The target was the cell fate regulator YmcA from Terrilactibacillus, possibly a single domain of it: MTHYSKEDILKKAEAIADKIGKMELVEIYRQAEQKIDKNKKVQDLIAQIKRLQKESVNLQHFQKHEAYKQNEAKIDALNKELNSIPIVQSFRQYQEEVNDLLQFVSSDLTQKVLKALEQTESPNSFEK

The starting design was a 63-residue helical minibinder: PPSFYERAEREFREALRRLRGEEAKREIRRILERALEEAEEEGASIVEVVKLIAEGIYYMAIA

Backbone model:
Amino acid sequence: MTHYSKEDILKKAEAIADKIGKMELVEIYRQAEQKIDKNKKVQDLIAQIKRLQKESVNLQHFQKHEAYKQNEAKIDALNKELNSIPIVQSFRQYQEEVNDLLQFVSSDLTQKVLKALEQTESPNSFEK
Amino acid sequence: PPSFYERAEREFREALRRLRGEEAKREIRRILERALEEAEEEGASIVEVVKLIAEGIYYMAIA
């Protein structure tokens, strides 16, 4: 009788992740992310946006409609500034491509498992 | 209450916020192992388990 172990599943998952992670697209994405993480101007803008988003939640909750509108205008201006930075624009493009790739991988893996289940006889499995 | 999948996905994101490279990959692997145990305990379907594994692969690949 053959047993599936969690260790076997994890080893296969890690091997697949290693192969995907070595693709040029994914390496470029990681390099762009590292540049974003180390850019003080970008991080300051992100921090300001996050702080204002928390304020907007409170302002909406307490029905401070005029202050909310002004706060959202500030967020919009900061997002426009953030999106004007070339490394941010590049990161957005790579992020979209990586997300598309990984949606494909998830769908492909799911379809392969479901197809294998269709082809399997009623198993006498006593494993997980 | 959050499912094993929702907990794992949150932990994957948190791992990438704190860690990079091989250290992040090892932490994501540990999260996946724990989430597989939780999936079994919660009676997850095979489709739910496959989605969890695909998510783990995603986060390990971009670490």
């Amino acid at each position: 009788m053959t047993h599936y172990s969690k260790e076997d599943i994890l080893k296969k998952a890690e091997a697949i992740a290693d192969k995907i992670g070595k693709m040029e697209l994914v390496e470029i994405y990681r390099q762009a992310e590292q540049k974003i993480d180390k850019n003080k101007k970008v991080q300051d803008l992100i921090a300001q946006i996050k702080r204002l988003q928390k304020e907007s939640v409170n302002l909406q909750h307490f029905q401070k409609h005029e202050a909310y509108k002004q706060n959202e205008a500030k967020i919009d201006a900061l997002n426009k500034e953030l999106n004007s930075i070339p490394i941010v624009q590049s990161f957005r493009q790579y992020q979209e491509e990586v997300n598309d790739l990984l949606q494909f991988v998830s769908s492909d893996l799911t379809q392969k498992v479901l197809k294998a289940l269709e082809q399997t006889e009623s198993p006498n499995s006593f494993e997980k | 209450p959050p499912s094993f999948y929702e907990r794992a996905e949150r932990e994957f994101r948190e791992a990438l916020r704190r860690l990079r490279g091989e250290e992040a990959k090892r932490e994501i692997r540990r999260i996946l192992e724990r989430a597989l145990e939780e999936a079994e305990e919660e009676g997850a379907s095979i489709v739910e388990v496959v989605k969890l594994i695909a998510e783990g692969i995603y986060y390990m690949a971009i670490a």

The site combined a largely hydrophobic surface, including target L10, A13, A17, I20, L102 and L109, with charged borders at target K6, E7, E14, D18, E33 and D37. Binder helix 3 lay along the hydrophobic part, while helix 2 and the preceding loop met the charges. All structures and binding effects here were computed, and only experiments could confirm them.

Trial 1 made E37D+E42R in helix 2, and predicted affinity rose above that of the starting design. Binder E37 had rested against target K6; the shorter D37 kept that contact and added a salt bridge. Target K6 also gained packing from binder E33 but lost its bridge to binder E40. Binder position 42 had no lasting contact before or after. Neither replacement was tested alone, and both entered the reference, the best design so far.

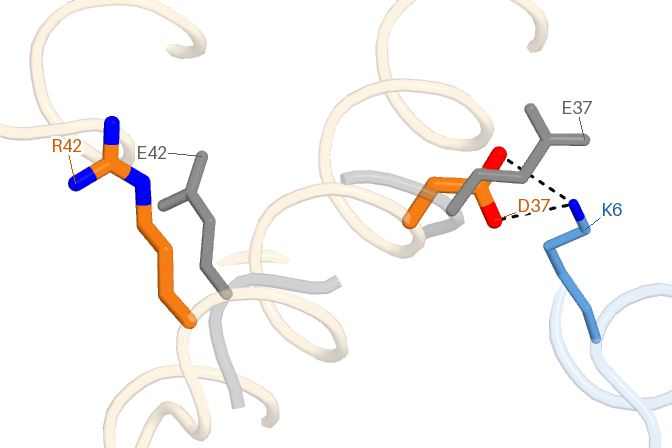
E37D+E42R is shown with target K6, with old side chains in gray, new ones in orange and target residues in blue. In every panel, a dashed line is a polar contact in that particular model; a bond that most other predictions lack is treated as absent in the text.

In trial 2, predicted affinity for K25R+Y58L+I62W went down sharply. Binder K25 had paired with target D18, while Y58 and I62 in helix 3 had touched target L102 and Y29, respectively. The variant could not be placed reliably on the target, leaving the cause unresolved.

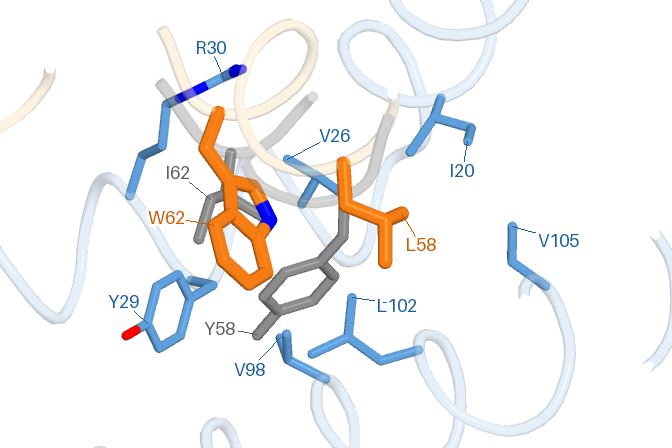
I62W and Y58L are shown with target I20, Y29, R30 and L102.

Trial 3 tried R29P+I57L+A61G, and modelled binding dropped steeply. Binder R29 had contacted target L10 and E14, while I57 and A61 had together covered target A13, I16, A17 and I20. No dependable pose emerged. Proline and glycine both tend to destabilize helices, which offered one possible explanation.

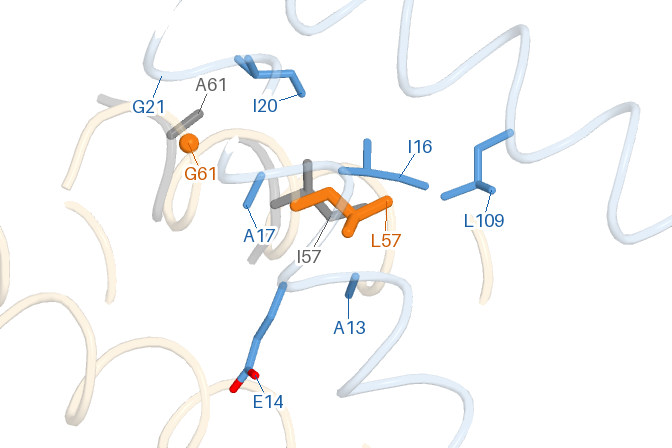
I57L and A61G are shown with target A13, I16, A17 and I20.

Trial 4, Y58M, was predicted to make a better binder. In helix 3, tyrosine had lain against target L102, whereas methionine reached target I20 and L101 as well. A flexible, unbranched side chain apparently fitted this patch better than a rigid ring. M58 joined the reference.

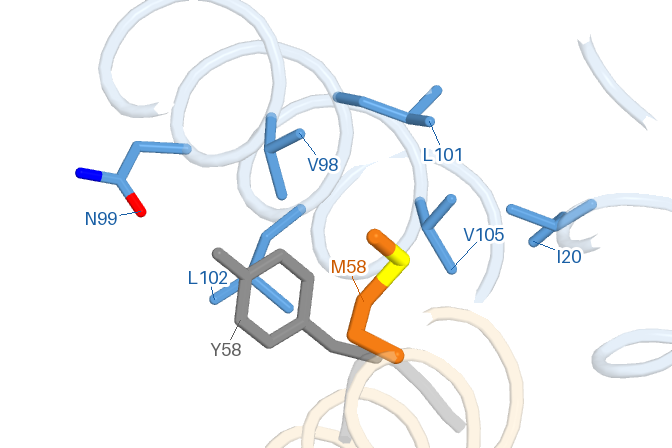
Y58M is shown with target I20, L101, L102 and V105.

In trial 5, the computed affinity of R29Q stayed about level with the reference. Arginine in helix 2 had formed salt bridges with target E7 and E14 and touched L10; glutamine offered just a hydrogen bond to E14. Those bridges seemed to add little, as is common where water competes for charges. The reference kept R29.

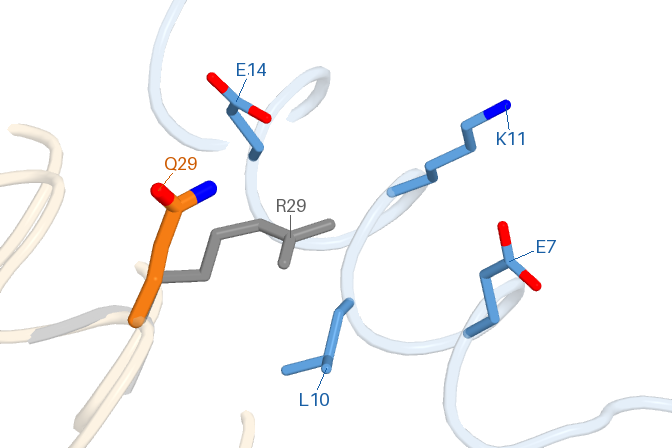
R29Q is shown with target E7, L10, K11 and E14.

In trial 6, predicted affinity for R29I+V50L+A54W fell far below the reference. Besides removing the charge of binder R29, this enlarged two helix 3 residues: V50, which had met target L109, T110 and V113, and A54, which had met target S106. Crowding by tryptophan was plausible, but there was no trustworthy pose to show it.

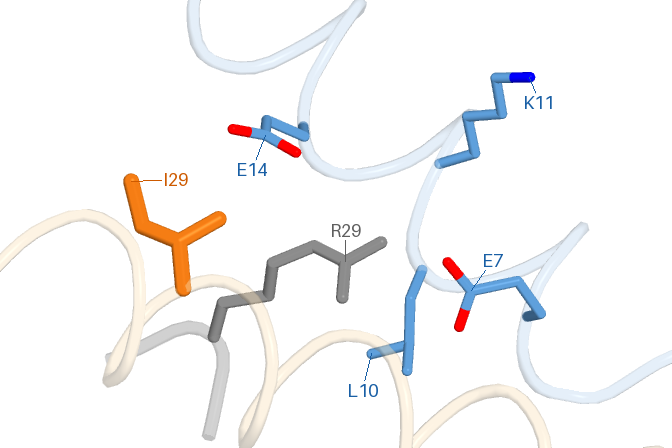
R29I, laid onto the earlier design's pose, is shown with target E7, L10, K11 and E14.

Trial 7 tried I62N at the end of helix 3, and computed binding dropped sharply. Asparagine still touched target Y29, as isoleucine had, and added a backbone hydrogen bond to target R30, so the contacts alone did not explain the loss. Perhaps the aromatic ring needed a nonpolar neighbor, since burying an amide costs it hydration.

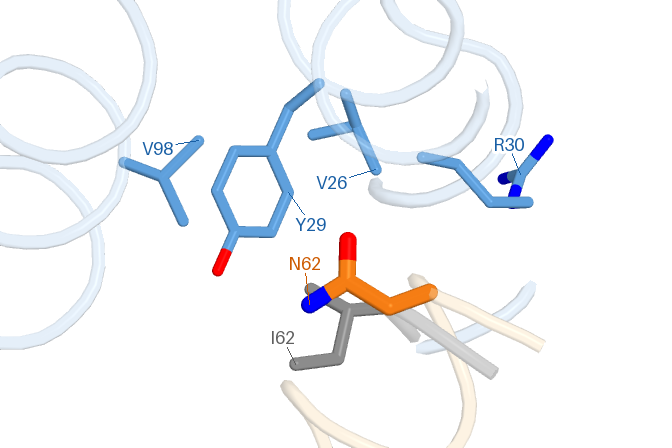
I62N is shown with target V26, Y29, R30 and V98.

Trial 8, P1M+L16K+E55L, was predicted to give a better binder. Binder position 1 made no stable contact in either form. In helix 1, K16 formed a salt bridge with target E33, where leucine had had no partner. In helix 3, L55 settled against target L102, which glutamate had only grazed. Binder V47 also gained target T110, and binder M58 gained target V105. Charge pairing and wider hydrophobic cover could each have helped, and all three replacements entered the reference.

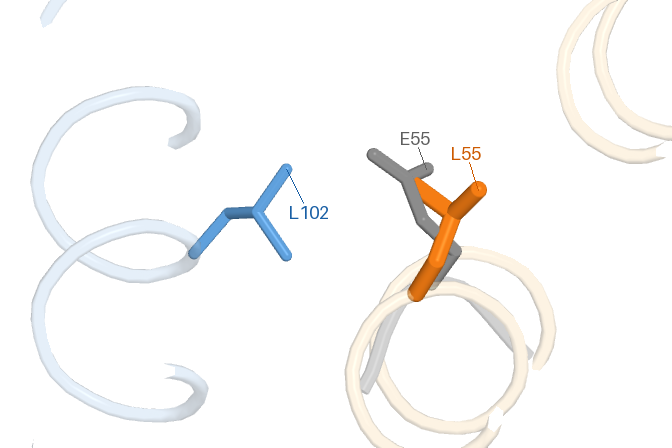
E55L is shown with target L102.

In trial 9, the modelled affinity of R20K+K25E roughly matched the reference. In the binder loop, K20 kept arginine's bridge to target D37 but lost the one to target E33. Binder E25 put a negative charge beside target E14 and D18, formerly lysine's partners, and some packing elsewhere disappeared. The contacts did not account for this tolerance, and the reference stayed unchanged.

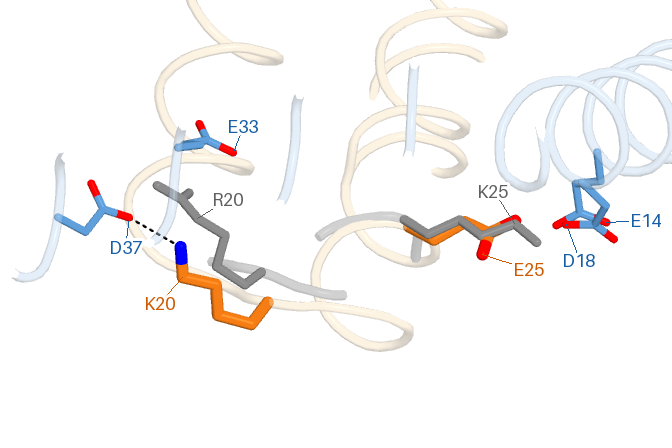
K25E and R20K are shown with target E14, D18, E33 and D37.

In trial 10, predicted affinity for R20H+R29S stayed about the same. Binder H20 lost the bridges to target E33 and D37, and binder S29 exchanged arginine's contacts for a hydrogen bond to target E14. Again the border salt bridges appeared dispensable. Neither replacement was kept.

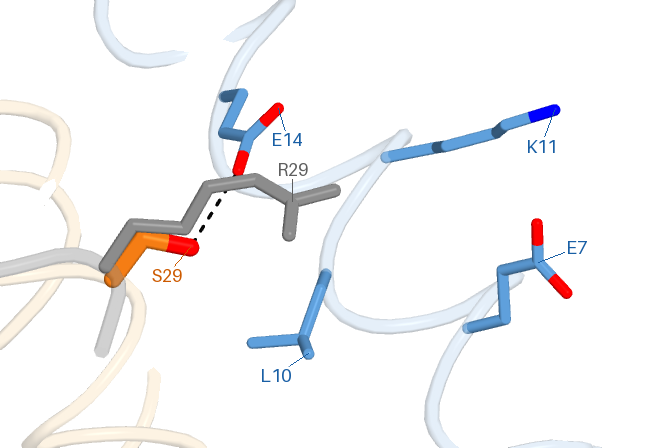
R29S is shown with target E7, L10, K11 and E14.

Trial 11 tried K51R+L55N+M58Q in helix 3, and modelled binding held steady. Binder position 51 lost its faint contact with target S106 and T110, and N55 let go of target L102. Binder Q58 reached fewer residues than methionine but still lay against target L102 and hydrogen-bonded to its backbone. Glutamine, also flexible and unbranched, may thus have compensated for lost packing. The reference stood.

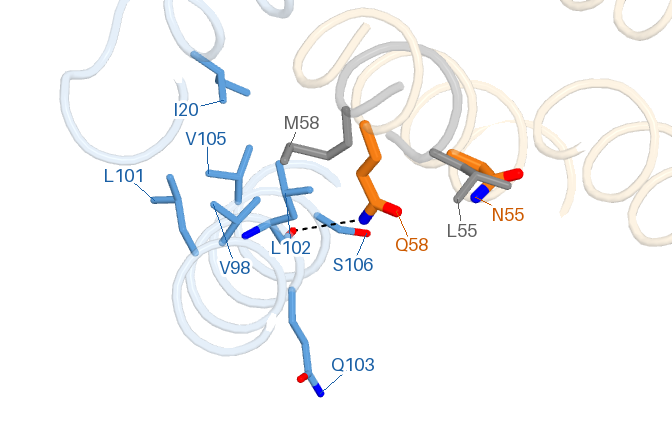
M58Q and L55N are shown with target I20, L101, L102 and V105.

Trial 12, L32E+A54L, was predicted to give a weaker binder. In helix 2, L32 had covered target L10, which glutamate scarcely reached. Binder position 54 shifted from target V105 and S106 to L109 and T110, and salt bridges to target K6 and D18 disappeared. Lost hydrophobic cover was a candidate cause, though this trial could not separate the replacements.

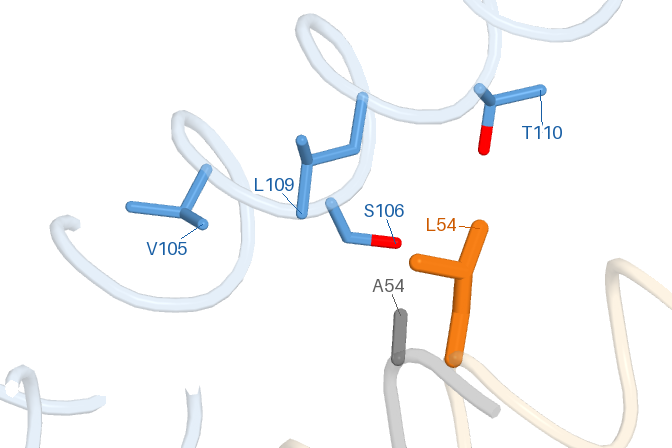
A54L is shown with target V105, S106, L109 and T110.

In trial 13, the computed affinity of A63I remained about level with the reference. The binder's terminal alanine had only brushed target R30. Isoleucine made a backbone hydrogen bond there, while some helix 2 contacts were lost. The larger side chain found no packing partner and was not retained.

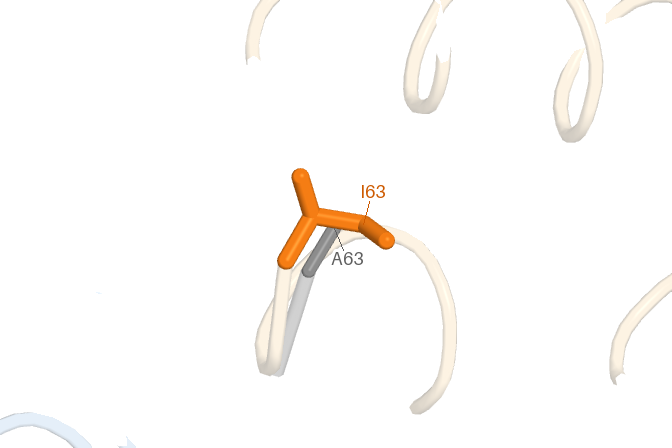
A63I is shown with no target residue near enough to be drawn.

In trial 14, predicted affinity for E33L+A61V went down. Binder L33 still touched target K6 and L10 but lost the salt bridge to K6, which binder E40 picked up. Binder V61 kept alanine's contacts and added target V26 and L102, yet binder L36, V47 and L55 each lost packing. The extra bulk may have shifted helix 3, although valine was not tested alone.

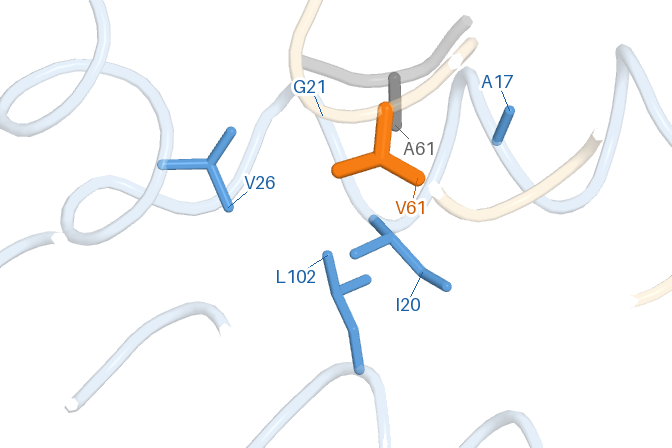
A61V is shown with target A17, I20, G21, V26 and L102.

Trial 15 tried R29K+E33S+L55N, and computed binding was about unchanged. Binder K29 retained target L10 and E14 but lost E7, binder S33 replaced the salt bridge to target K6 with a hydrogen bond, and binder N55 only skimmed target L102. These positions seemed to accept polar alternatives, and none was carried forward.

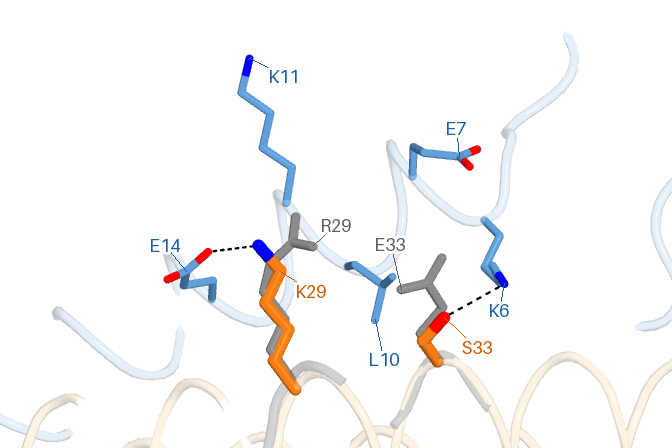
R29K and E33S are shown with target K6, E7, L10 and E14.

Trial 16, R29H+K51L+A61W, was predicted to produce a far weaker binder. No reliable pose was found. Binder position 29 had tolerated several replacements and K51 had hardly met the target, so suspicion fell on tryptophan, likely too large for the space alanine had occupied against target A17 and I20.

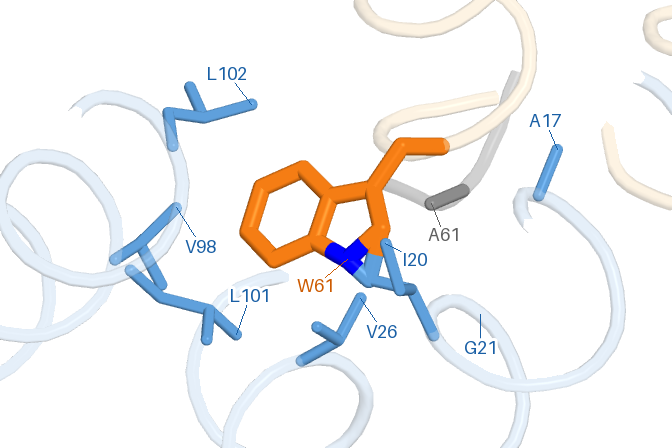
A61W is shown with target A17, I20, G21, V26 and L102.

In trial 17, the modelled affinity of A54L stayed about level with the reference. Leucine kept target S106 and exchanged V105 for L109, while binder V47 and V50 lost some packing. It was not adopted, but its neutrality suggested that the loss in trial 12 came from L32E or from the combination.

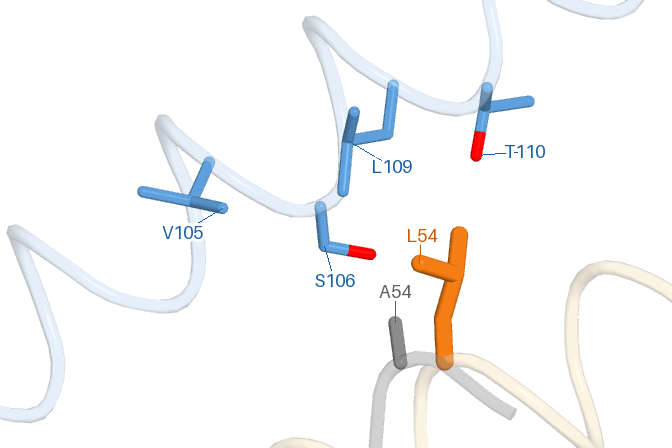
A54L is shown with target V105, S106, L109 and T110.

In trial 18, predicted affinity for R20E+A61I went down. Binder E20 lost arginine's bridges to target E33 and D37. Binder I61, like valine, added target V26 and L102, while binder V47, L55 and M58 lost contacts. Since those bridges had been expendable in trial 10, crowding at position 61 seemed the likelier cause, though charge repulsion could not be excluded.

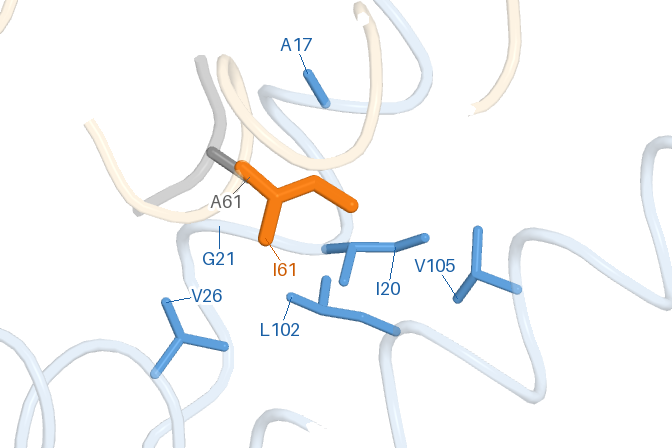
A61I is shown with target A17, I20, V26 and L102.

The best design was the reference from trial 8, carrying P1M+L16K+E37D+E42R+E55L+Y58M. It was predicted to bind far better than the start, with a confidently modelled interface.

Its sequence was: MPSFYERAEREFREAKRRLRGEEAKREIRRILERALDEAEERGASIVEVVKLIALGIMYMAIA

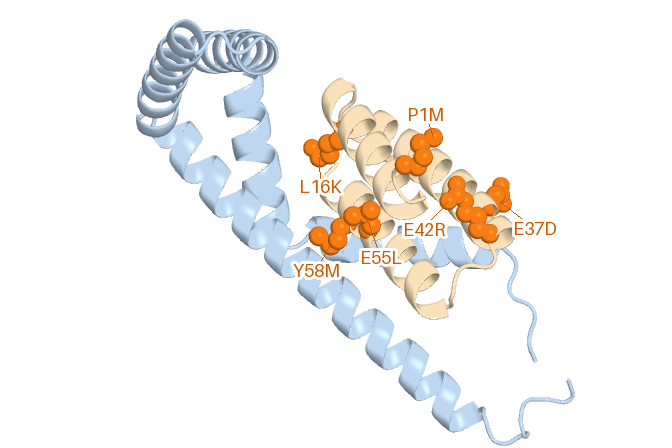
The whole final complex is shown with the target in pale blue, the binder in pale orange and side chains that differ from the start as orange spheres.

The predictions favored a closely fitted hydrophobic face on binder helix 3, built from I46, V47, V50, I53, I57 and M60, although none of these was probed alone. The clearest preferences were for flexible methionine over tyrosine at binder position 58, against target I20 and L102, and for nonpolar isoleucine over asparagine at 62, against target Y29. Combined replacements also pointed to a small alanine at binder position 61 and to leucine at 32, over target L10, while position 54 accepted alanine or leucine.

At the edges, the favored design set binder D37 against target K6, binder K16 against target E33 and binder L55 against target L102, though binder positions 20, 25, 29, 33 and 55 tolerated polar alternatives. The predictions argued against losing nonpolar character at 62 and, less directly, against added bulk at 61, a negative charge at 32, tryptophan in the packed face, and proline or glycine within the contacting helices.